Researcher: A lone tyrosine, flanked on its strand by aspartate and glutamate, marks this site on a DUF3194 domain-containing protein from Thermoprotei. Beside the strand runs a helical surface rich in glutamates.

The target sequence is MQVKKIAENQKIKTIETTSNAISDFLETYVEKGLLKDYEISVNLSDDWPYTLDIEIICNPSPLASKELINDIIEKALSLGFEKAKEIFSEIGLIEV

The starting antibody Fv is VH: EVQLVESGGGLVQPGGSLRLSCAASGFTLRSYYTHWVRQAPGKGLEWVAAIRTRAGTTYYADSVKGRFTISADTSKNTAYLQMNSLRAEDTAVYYCSRSRKNQGLDVWGQGTLVTVSS VL: DIQMTQSPSSLSASVGDRVTITCRASQDINIKLAWYQQKPGKAPKLLIYSISLLYSGVPSRFSGSRSGTDFTLTISSLQPEDFATYYCQQSYNYPWTFGQGTKVEIK

Predicted structure:
């Protein structure tokens, strides 16, 4: 039985949509003055079994404690994985 | 209608200074990154500087670092490029543009010509 | 800095031809790759962002793809209005960098 294979365009759309969801969340902290900027890297493996890697680096303002930044990152990661799960469900992939 | 309009270009001697303006309409600069991109006559595109307007965080190409300063005035919905210690190699059409985080430059102004010559 | 190496530097083709332009990144840039079209005397226009996503209003004859760190812009059936210079650009890391450009001339 063959496992469903993601088209290249679907992989790109998944990565972009996930990245945008994380970015929209982190932008709220830029607006609050707690972050100066941030970097997001979302990667999806080339072939089955598909794995999703999310890396987030925040450039905090002086007002943000290390503990607050770690909490923001953990919430952003959780949001990203949930968004990707939602997309995979829509295209019929099994969560791994 | 979403627009960017550059102004302030002109002729200046080497070592001189010039300030470019980029007036935005149809959107607020606060929500975007604002960029300056230049193009020397007959040459390709060169990214120069960017500002994350809300936070004021700035980024520069090595070729202009220390000489150019990007800034924004959100109350006037306008970005600026202060260019000091100008050199002949800074001669170019200067475009302002906008982007979302790590995405393409989707709106461009018409450009303003800066000529640095004796 | 991430170098974007574009090829060819110029090409000539006839209306209706399939045209392919290649751009190579010196390192991984994730999906942060855009393509621009610039006509003489005009500002660049965004064609494609995130490798393959068409910007609003861009004709479907334009498409983008990748293989590793090699990125490709394809014009499936060249039109007279496609005479222009094309640039790739990475938005992954500052400083943002462009390819050298590809001038497309119509025979």
């Amino acid at each position: 039985m063959q496992v469903k294979k993601i088209a290249e365009n679907q992989k790109i759309k998944t990565i972009e949509t996930t990245s945008n969801a994380i970015s929209d969340f982190l932008e709220t902290y830029v607006e609050k003055g707690l972050l100066k900027d941030y970097e997001i890297s979302v990667n999806l493996s080339d072939d089955w079994p598909y794995t999703l890697d999310i890396e987030i680096i925040c450039n905090p303002s002086p007002l943000a404690s290390k503990e607050l930044i770690n909490d923001i990152i953990e919430k952003a990661l959780s949001l990203g994985f949930e968004k990707a799960k939602e997309i995979f469900s829509e295209i019929g992939l099994i969560e791994v | 209608e979403v627009q960017l309009v550059e102004s302030g270009g002109g002729l200046v001697q080497p070592g001189g200074s010039l300030r470019l303006s980029c007036a935005a309409s149809g959107f607020t600069l606060r929500s975007y990154y604002t960029h300056w991109v230049r193009q020397a006559p007959g040459k390709g595109l060169e990214w120069v500087a960017a500002i994350r307007t809300r936070a004021g965080t700035t980024y520069y190409a090595d070729s202009v670092k220390g000489r150019f300063t990007i800034s924004a005035d959100t109350s006037k919905n306008t970005a600026y490029l202060q260019m000091n210690s100008l050199r002949a190699e800074d001669t170019a059409v200067y475009y302002c543009s906008r982007s979302r985080k790590n995405q393409g430059l989707d709106v461009w102004g018409q450009g303003t010509l800066v000529t640095v010559s004796s | 800095d991430i170098q974007m190496t574009q090829s060819p530097s110029s090409l000539s083709a006839s209306v209706g031809d399939r045209v392919t332009i290649t751009c190579r990144a010196s390192q991984d840039i994730n999906i942060k790759l855009a393509w621009y079209q610039q006509k003489p005397g005009k500002a660049p226009k965004l064609l494609i962002y995130s490798i393959s996503l068409l910007y609003s209003g861009v004709p479907s004859r334009f498409s983008g793809s990748r293989s590793g760190t090699d990125f490709t812009l394809t014009i499936s059936s060249l039109q007279p209005e496609d005479f222009a210079t094309y640039y790739c650009q990475q938005s992954y890391n500052y400083p943002w960098t462009f390819g050298q450009g590809t001038k497309v001339e119509i025979k």

Modeller: All the complexes we discuss are computed models, so the binding outcomes are predictions too, not measurements. Numbering is sequential along each chain. Binder residues carry VH or VL, and unlabelled residues are the target's.

Researcher: Take VH Arg52→Ile, VH Thr57→Ser, VL Ile51→Met and VL Tyr92→Asn together. The arginine pairs with Glu27, the threonine grazes Lys36, the isoleucine rests on Ile12, and the tyrosine has no steady partner.

Modeller: Predicted binding is unchanged, so the starting design remains the parent sequence. The pose shifts, VL Met51 meets Glu8, and the salt bridges to Glu27 and Glu39 disappear. A new hydrogen bond from VH Thr28 to Glu31 may partly compensate.

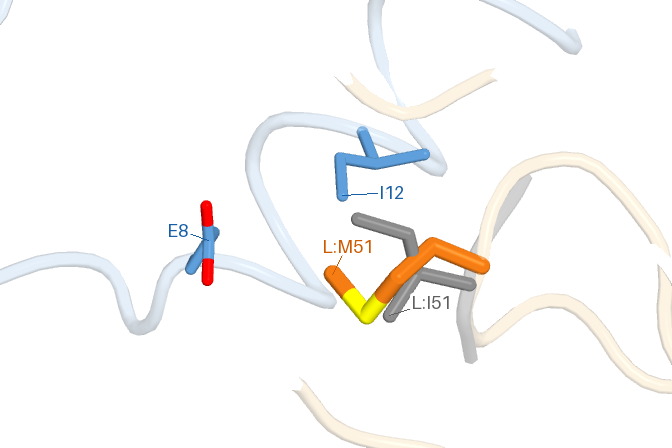
VL Ile51→Met near Glu8 and Ile12, with the old binder laid onto the new pose; old side chains are gray, new ones orange and target residues blue. The close-ups each come from a single predicted structure, whose polar contacts are dashed; a bond that most other predictions lack is treated as absent in the text.

Researcher: What about VL Tyr92→Trp alone, at that unengaged CDR-L3 position?

Modeller: It ranks level with the parent sequence and is not kept. The larger ring only brushes Ile40, probably too lightly to matter.

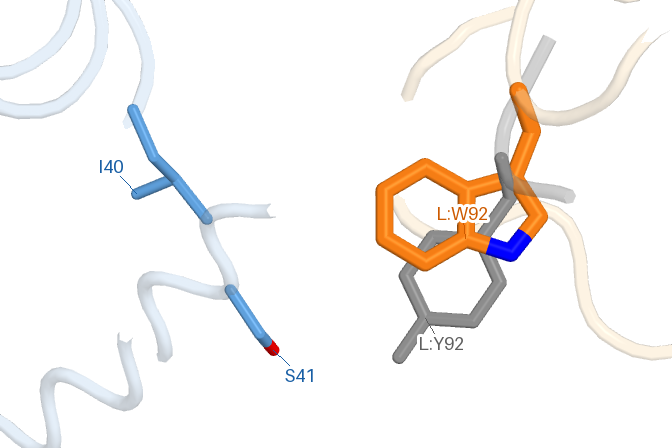
VL Tyr92→Trp beside Ile40 and Ser41.

Researcher: VL Lys32 in CDR-L1 just reaches Ser19. How does VL Lys32→Thr fare?

Modeller: Predicted affinity holds steady, and the parent sequence stays. Threonine makes no lasting contact, suggesting that the lysine contributes little here.

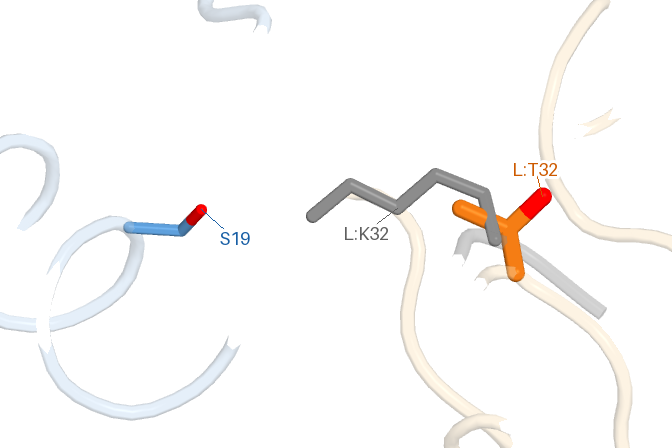
VL Lys32→Thr near Ser19.

Researcher: In CDR-H3, VH Lys101 forms salt bridges with Asp37 and Glu39 and hydrogen-bonds to the Tyr38 backbone, while VH Gln103 bonds to Glu16 and Asn20. What do VH Lys101→Arg and VH Gln103→Gly do?

Modeller: The variant ranks about the same and is set aside. Arginine holds Tyr38 but loses both salt bridges, and glycine touches nothing. VH Asn102 gains hydrogen bonds to Ser19 and Asn20, which may offset those losses.

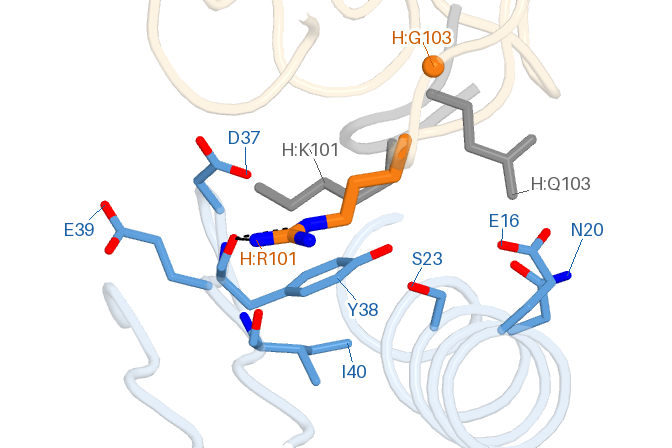
VH Lys101→Arg and VH Gln103→Gly with Glu16, Asn20 and the Asp37–Ile40 strand.

Researcher: And VL Ser50→Ile, where the CDR-L2 serine lies against Glu16?

Modeller: That substitution is predicted to weaken binding, so the serine stays. The complex cannot be placed reliably, leaving no contacts to interpret. A branched hydrophobic group may fit poorly so close to a carboxylate.

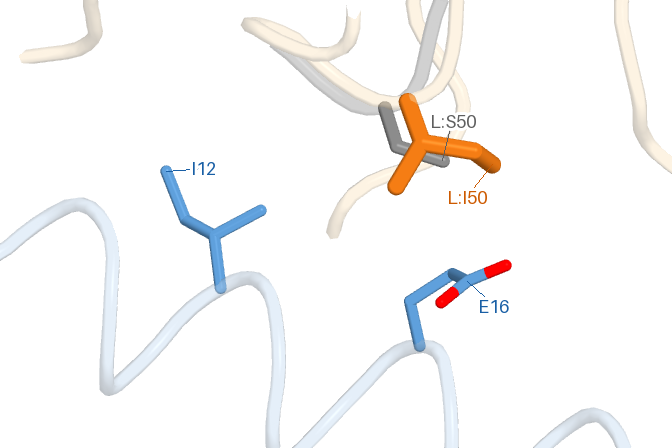
VL Ser50→Ile near Ile12 and Glu16.

Researcher: Consider VH Gln103→Arg, replacing the glutamine that bonds to Glu16 and Asn20.

Modeller: It ranks higher and becomes the parent sequence. Arginine forms a salt bridge with Glu16, and a positive charge plausibly suits this acidic helix better than a neutral amide. Elsewhere, VL Lys32 gains a hydrogen bond to the Ile40 backbone, while VH Arg100 loses its pairing with Asp24.

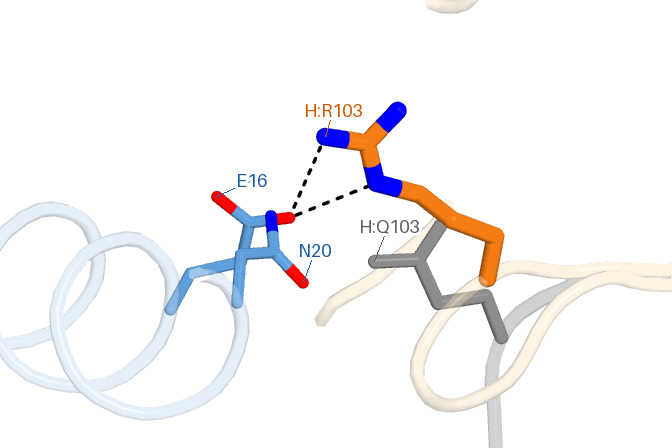
VH Gln103→Arg with Glu16 and Asn20.

Researcher: Suppose we combine VH Lys101→Arg, VH Arg103→Gly, VL Ser52→Val and VL Tyr55→His. The lysine grips Asp37, Tyr38 and Glu39, the arginine pairs with Glu16, the serine skims Asn9 and Ile12, and the tyrosine is free.

Modeller: Predicted affinity decreases sharply, and none is kept. VH Arg101 stays on Tyr38 but trades its strand salt bridges for Glu27. The Glu16 bridge goes, as does VH Tyr33's hold on Asp37, though VL Val52 settles against Asn9 and Ile12. Lost charge pairs are a plausible cause, but similar CDR-H3 substitutions were tolerated earlier, so the blame is uncertain.

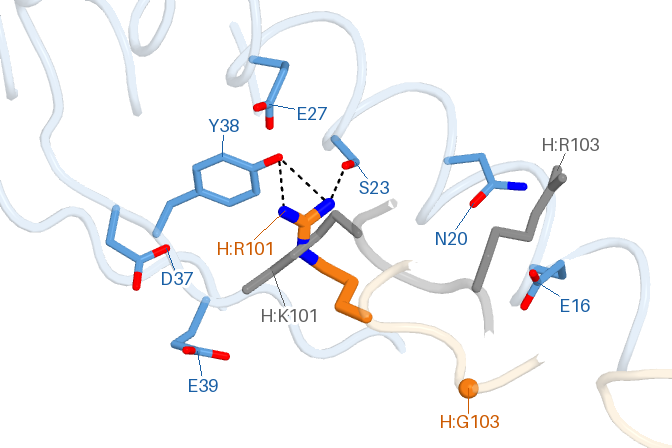
VH Lys101→Arg and VH Arg103→Gly with Glu16, Glu27, Asp37, Tyr38 and Glu39.

Researcher: VH Arg30 in CDR-H1 pairs with Glu31. What happens with VH Arg30→Pro?

Modeller: Predicted binding is essentially unchanged, and the parent sequence stands. Proline makes no contact, and VH Arg54 loses its hydrogen bond to the Glu31 backbone. Both interactions seem dispensable, perhaps because water competes for them.

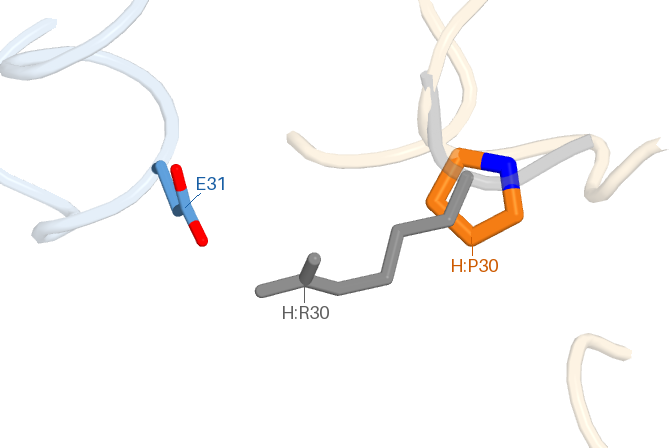
VH Arg30→Pro beside Glu31.

Researcher: Another variant has VH Thr57→Ser, VL Lys32→Tyr, VL Tyr49→Trp and VL Ile51→Arg. The threonine and lysine bond to the backbone at Lys36 and Ile40 respectively, the framework tyrosine grazes Glu16, and the isoleucine covers Ile12.

Modeller: It underperforms badly in silico and is dropped. No dependable binding arrangement emerges. Three larger VL side chains might crowd the interface, one putting a charge against hydrophobic Ile12, but their effects cannot be separated.

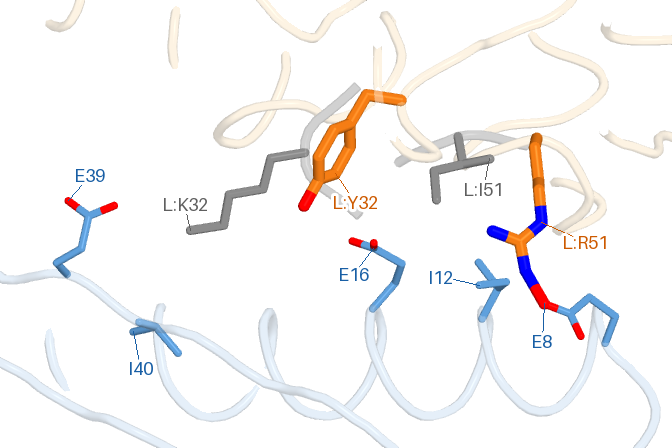
VL Ile51→Arg and VL Lys32→Tyr with Glu8, Ile12, Glu16, Glu39 and Ile40.

Researcher: What of VL Lys32→Thr, VL Ser52→Ala, VL Tyr92→Trp and VL Trp96→Tyr? The lysine bonds to the Ile40 backbone, the serine skims Asn9 and Ile12, and neither aromatic residue engages the target.

Modeller: Predicted binding is improved, and all four enter the parent sequence. VL Trp92 lies against Ser41, while the other three make no steady contact. Its broad ring may cover the strand usefully. However, the substitutions at VL 32 and VL 92 were each neutral on the starting design, so the credit belongs to the combination.

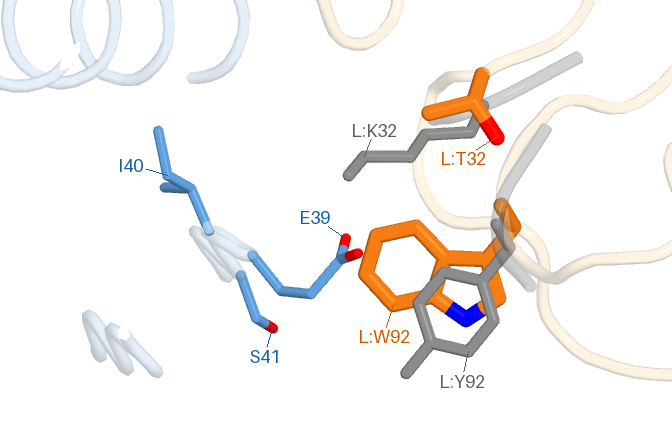
VL Tyr92→Trp and VL Lys32→Thr beside Glu39, Ile40 and Ser41.

Researcher: How about VH Arg30→His with VH Arg54→Trp? The former arginine pairs with Glu31; the latter lies over Val30 and Glu31 and bonds to the Glu31 backbone.

Modeller: The pair ranks lower and is not retained. Histidine hardly reaches Glu31. Tryptophan covers Glu27, Val30 and Glu31 and hydrogen-bonds to Glu27, but loses the backbone bond. Removing two positive charges beside these glutamates may cost more than the extra coverage returns.

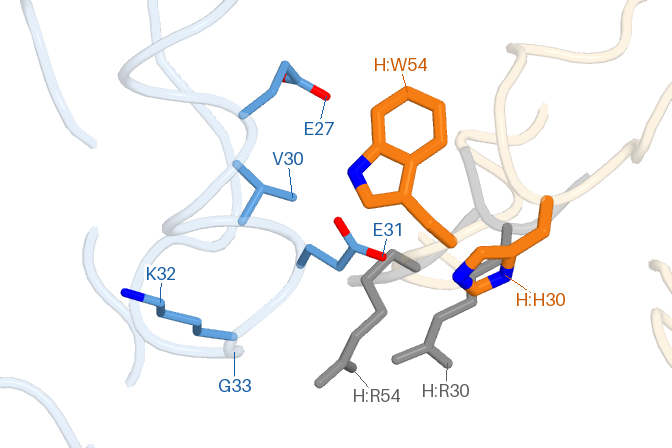
VH Arg54→Trp and VH Arg30→His with Glu27, Val30 and Glu31.

Researcher: Now VH Thr53→Ser with VH Lys101→Arg. The threonine has no target contact, and the lysine still holds Asp37, Tyr38 and Glu39.

Modeller: Predicted affinity decreases, so the parent sequence is unaltered. Serine makes no contact either. VH Arg101 leaves the strand for Ser23 and Asp24, while VH Arg52 picks up Asp37. Despite its matching charge, the broader arginine tip probably fits between the strand's acids less well than lysine.

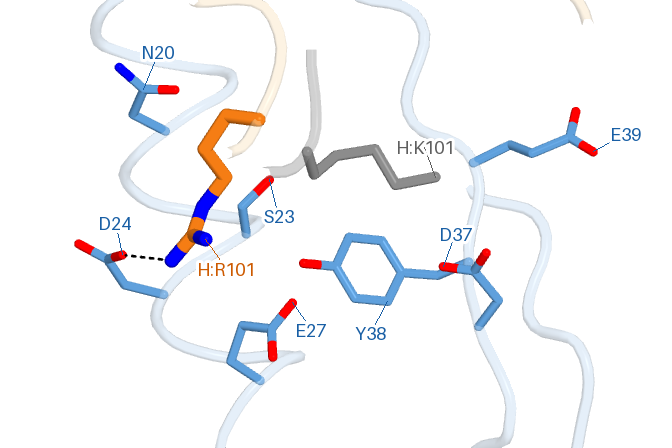
VH Lys101→Arg with Ser23, Asp24, Asp37, Tyr38 and Glu39.

Researcher: VL Asn30 hydrogen-bonds to Asn43 and the Val42 backbone, and VL Trp92 rests on Ser41. What follows from VL Asn30→Asp and VL Trp92→Ala?

Modeller: Predicted binding is greatly reduced, with no trustworthy pose, and both are discarded. Aspartate lacks asparagine's side-chain hydrogen-bond donor and brings negative charge to an acidic target. Alanine removes the ring over the strand. Either or both could be responsible.

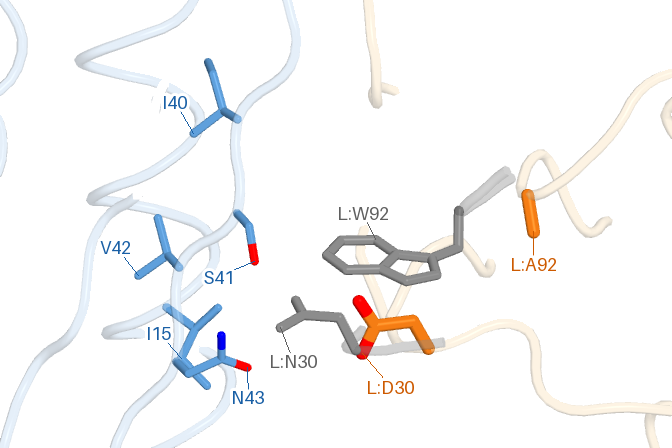
VL Asn30→Asp and VL Trp92→Ala near Ser41, Val42 and Asn43.

Researcher: And VH Lys101→Met with VL Tyr49→Phe? That is the lysine on Asp37, Tyr38 and Glu39, and the tyrosine grazing Glu16.

Modeller: This variant ranks far lower and is not adopted. Its position on the target is uncertain. Methionine has similar length but cannot form lysine's salt bridges or donate its hydrogen bond. That seems likelier to matter than a lost tyrosine hydroxyl, though neither is isolated.

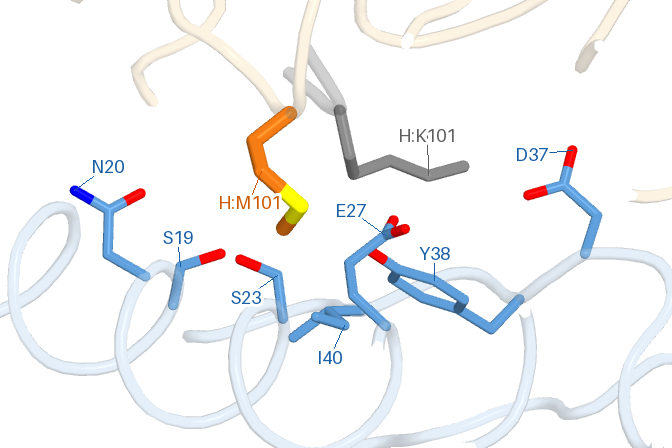
VH Lys101→Met near Asp37 and Tyr38, with the variant laid onto the earlier design's pose.

Researcher: Take VH Tyr33→Gln, VH Arg54→Tyr, VH Arg103→Gln and VL Ile51→Ala. In that order, the old residues contact Asp37, Val30 and Glu31, Glu16 and Asn20, and Ile12.

Modeller: It performs comparably in silico, so the parent sequence stays. VH Gln33 lets go of Asp37, VH Tyr54 keeps the Glu31 backbone bond, VH Gln103 retains only Asn20, and VL Ala51 scarcely meets Ile12. VH Arg30 also loses its salt bridge. Neighbours may compensate: VH Arg52 pairs with Asp37, and VL Ala52 leans on Ile12.

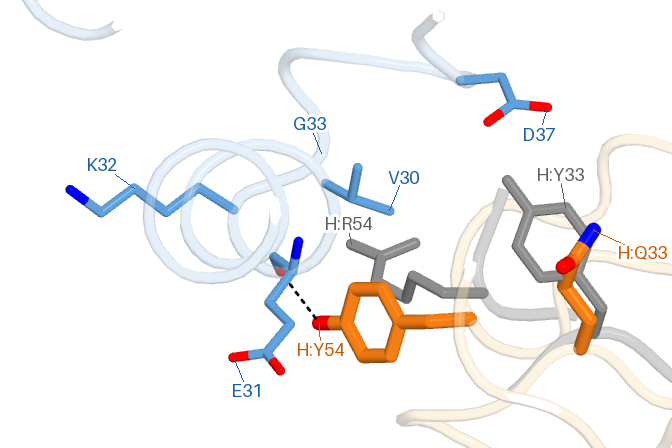
VH Arg54→Tyr and VH Tyr33→Gln with Val30, Glu31 and Asp37.

Researcher: What about VH Tyr33→Ile with VH Arg100→Lys? The tyrosine touches and hydrogen-bonds to Asp37, while the arginine has no steady partner.

Modeller: It outperforms the parent sequence in silico and replaces it. Neither new side chain holds the target, but VH Arg52 gains a salt bridge with Asp37. Removing the tyrosine may give it room. That bridge also appeared in variants that did not improve, so the contacts explain this only partly.

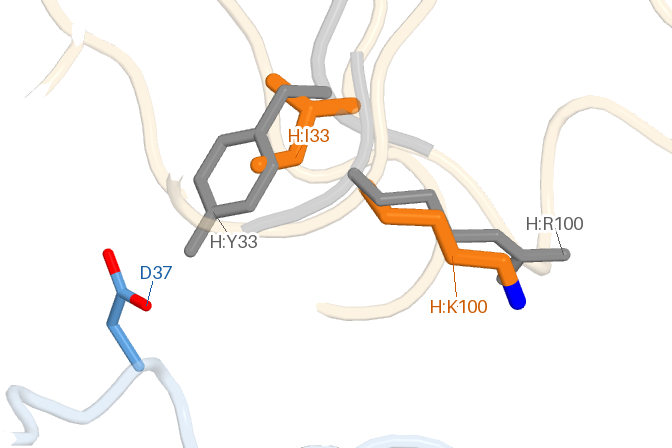
VH Tyr33→Ile and VH Arg100→Lys, shown with Asp37.

Researcher: Which design comes out best overall?

Modeller: That one, which ranks far higher than the start and has a confidently predicted interface. It carries VH Tyr33→Ile, VH Arg100→Lys, VH Gln103→Arg, VL Lys32→Thr, VL Ser52→Ala, VL Tyr92→Trp and VL Trp96→Tyr.

Its sequence is VH: EVQLVESGGGLVQPGGSLRLSCAASGFTLRSYITHWVRQAPGKGLEWVAAIRTRAGTTYYADSVKGRFTISADTSKNTAYLQMNSLRAEDTAVYYCSRSKKNRGLDVWGQGTLVTVSS VL: DIQMTQSPSSLSASVGDRVTITCRASQDINITLAWYQQKPGKAPKLLIYSIALLYSGVPSRFSGSRSGTDFTLTISSLQPEDFATYYCQQSWNYPYTFGQGTKVEIK

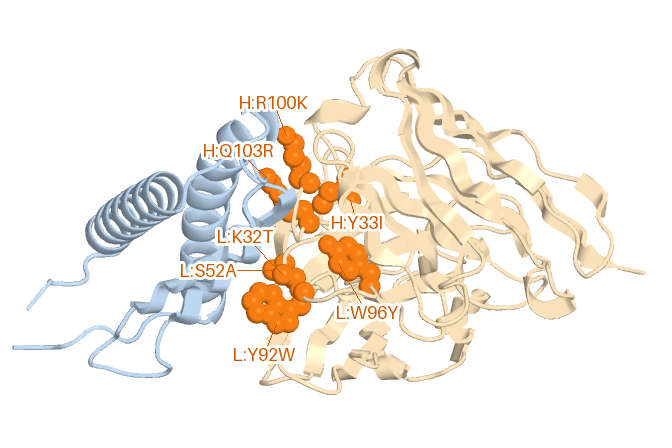
The final complex, with the target pale blue, the binder pale orange and side chains that differ from the start as orange spheres.

Researcher: So what does this target want from a binder?

Modeller: The predictions favor well-placed positive charges: lysine at VH 101 for Asp37, Glu39 and the Tyr38 backbone, and arginine at VH 52 for Glu27 and Asp37. Arginine at VH 103 also helps, although its Glu16 bridge is not evident in the final model. VH Arg30 and VH Arg54 meet Glu31, but each can be replaced in some settings.

Along the strand, the models favor hydrogen-bonding groups at VH Thr57, VH Tyr59 and VL Asn30, with a broad ring at VL 92. Against the helix, hydrophobic VL Ile31, VL Ile51 and VL Leu53 cover Ile12, Ile15 and Glu16, while VL Arg66 pairs with Glu8.

They disfavor isoleucine in place of the small, polar VL Ser50. With less certainty, because those substitutions came in groups, they argue against replacing VH Lys101, removing both arginines near Glu31, enlarging several VL side chains at once, or putting an acid at VL 30 while stripping the ring from VL 92.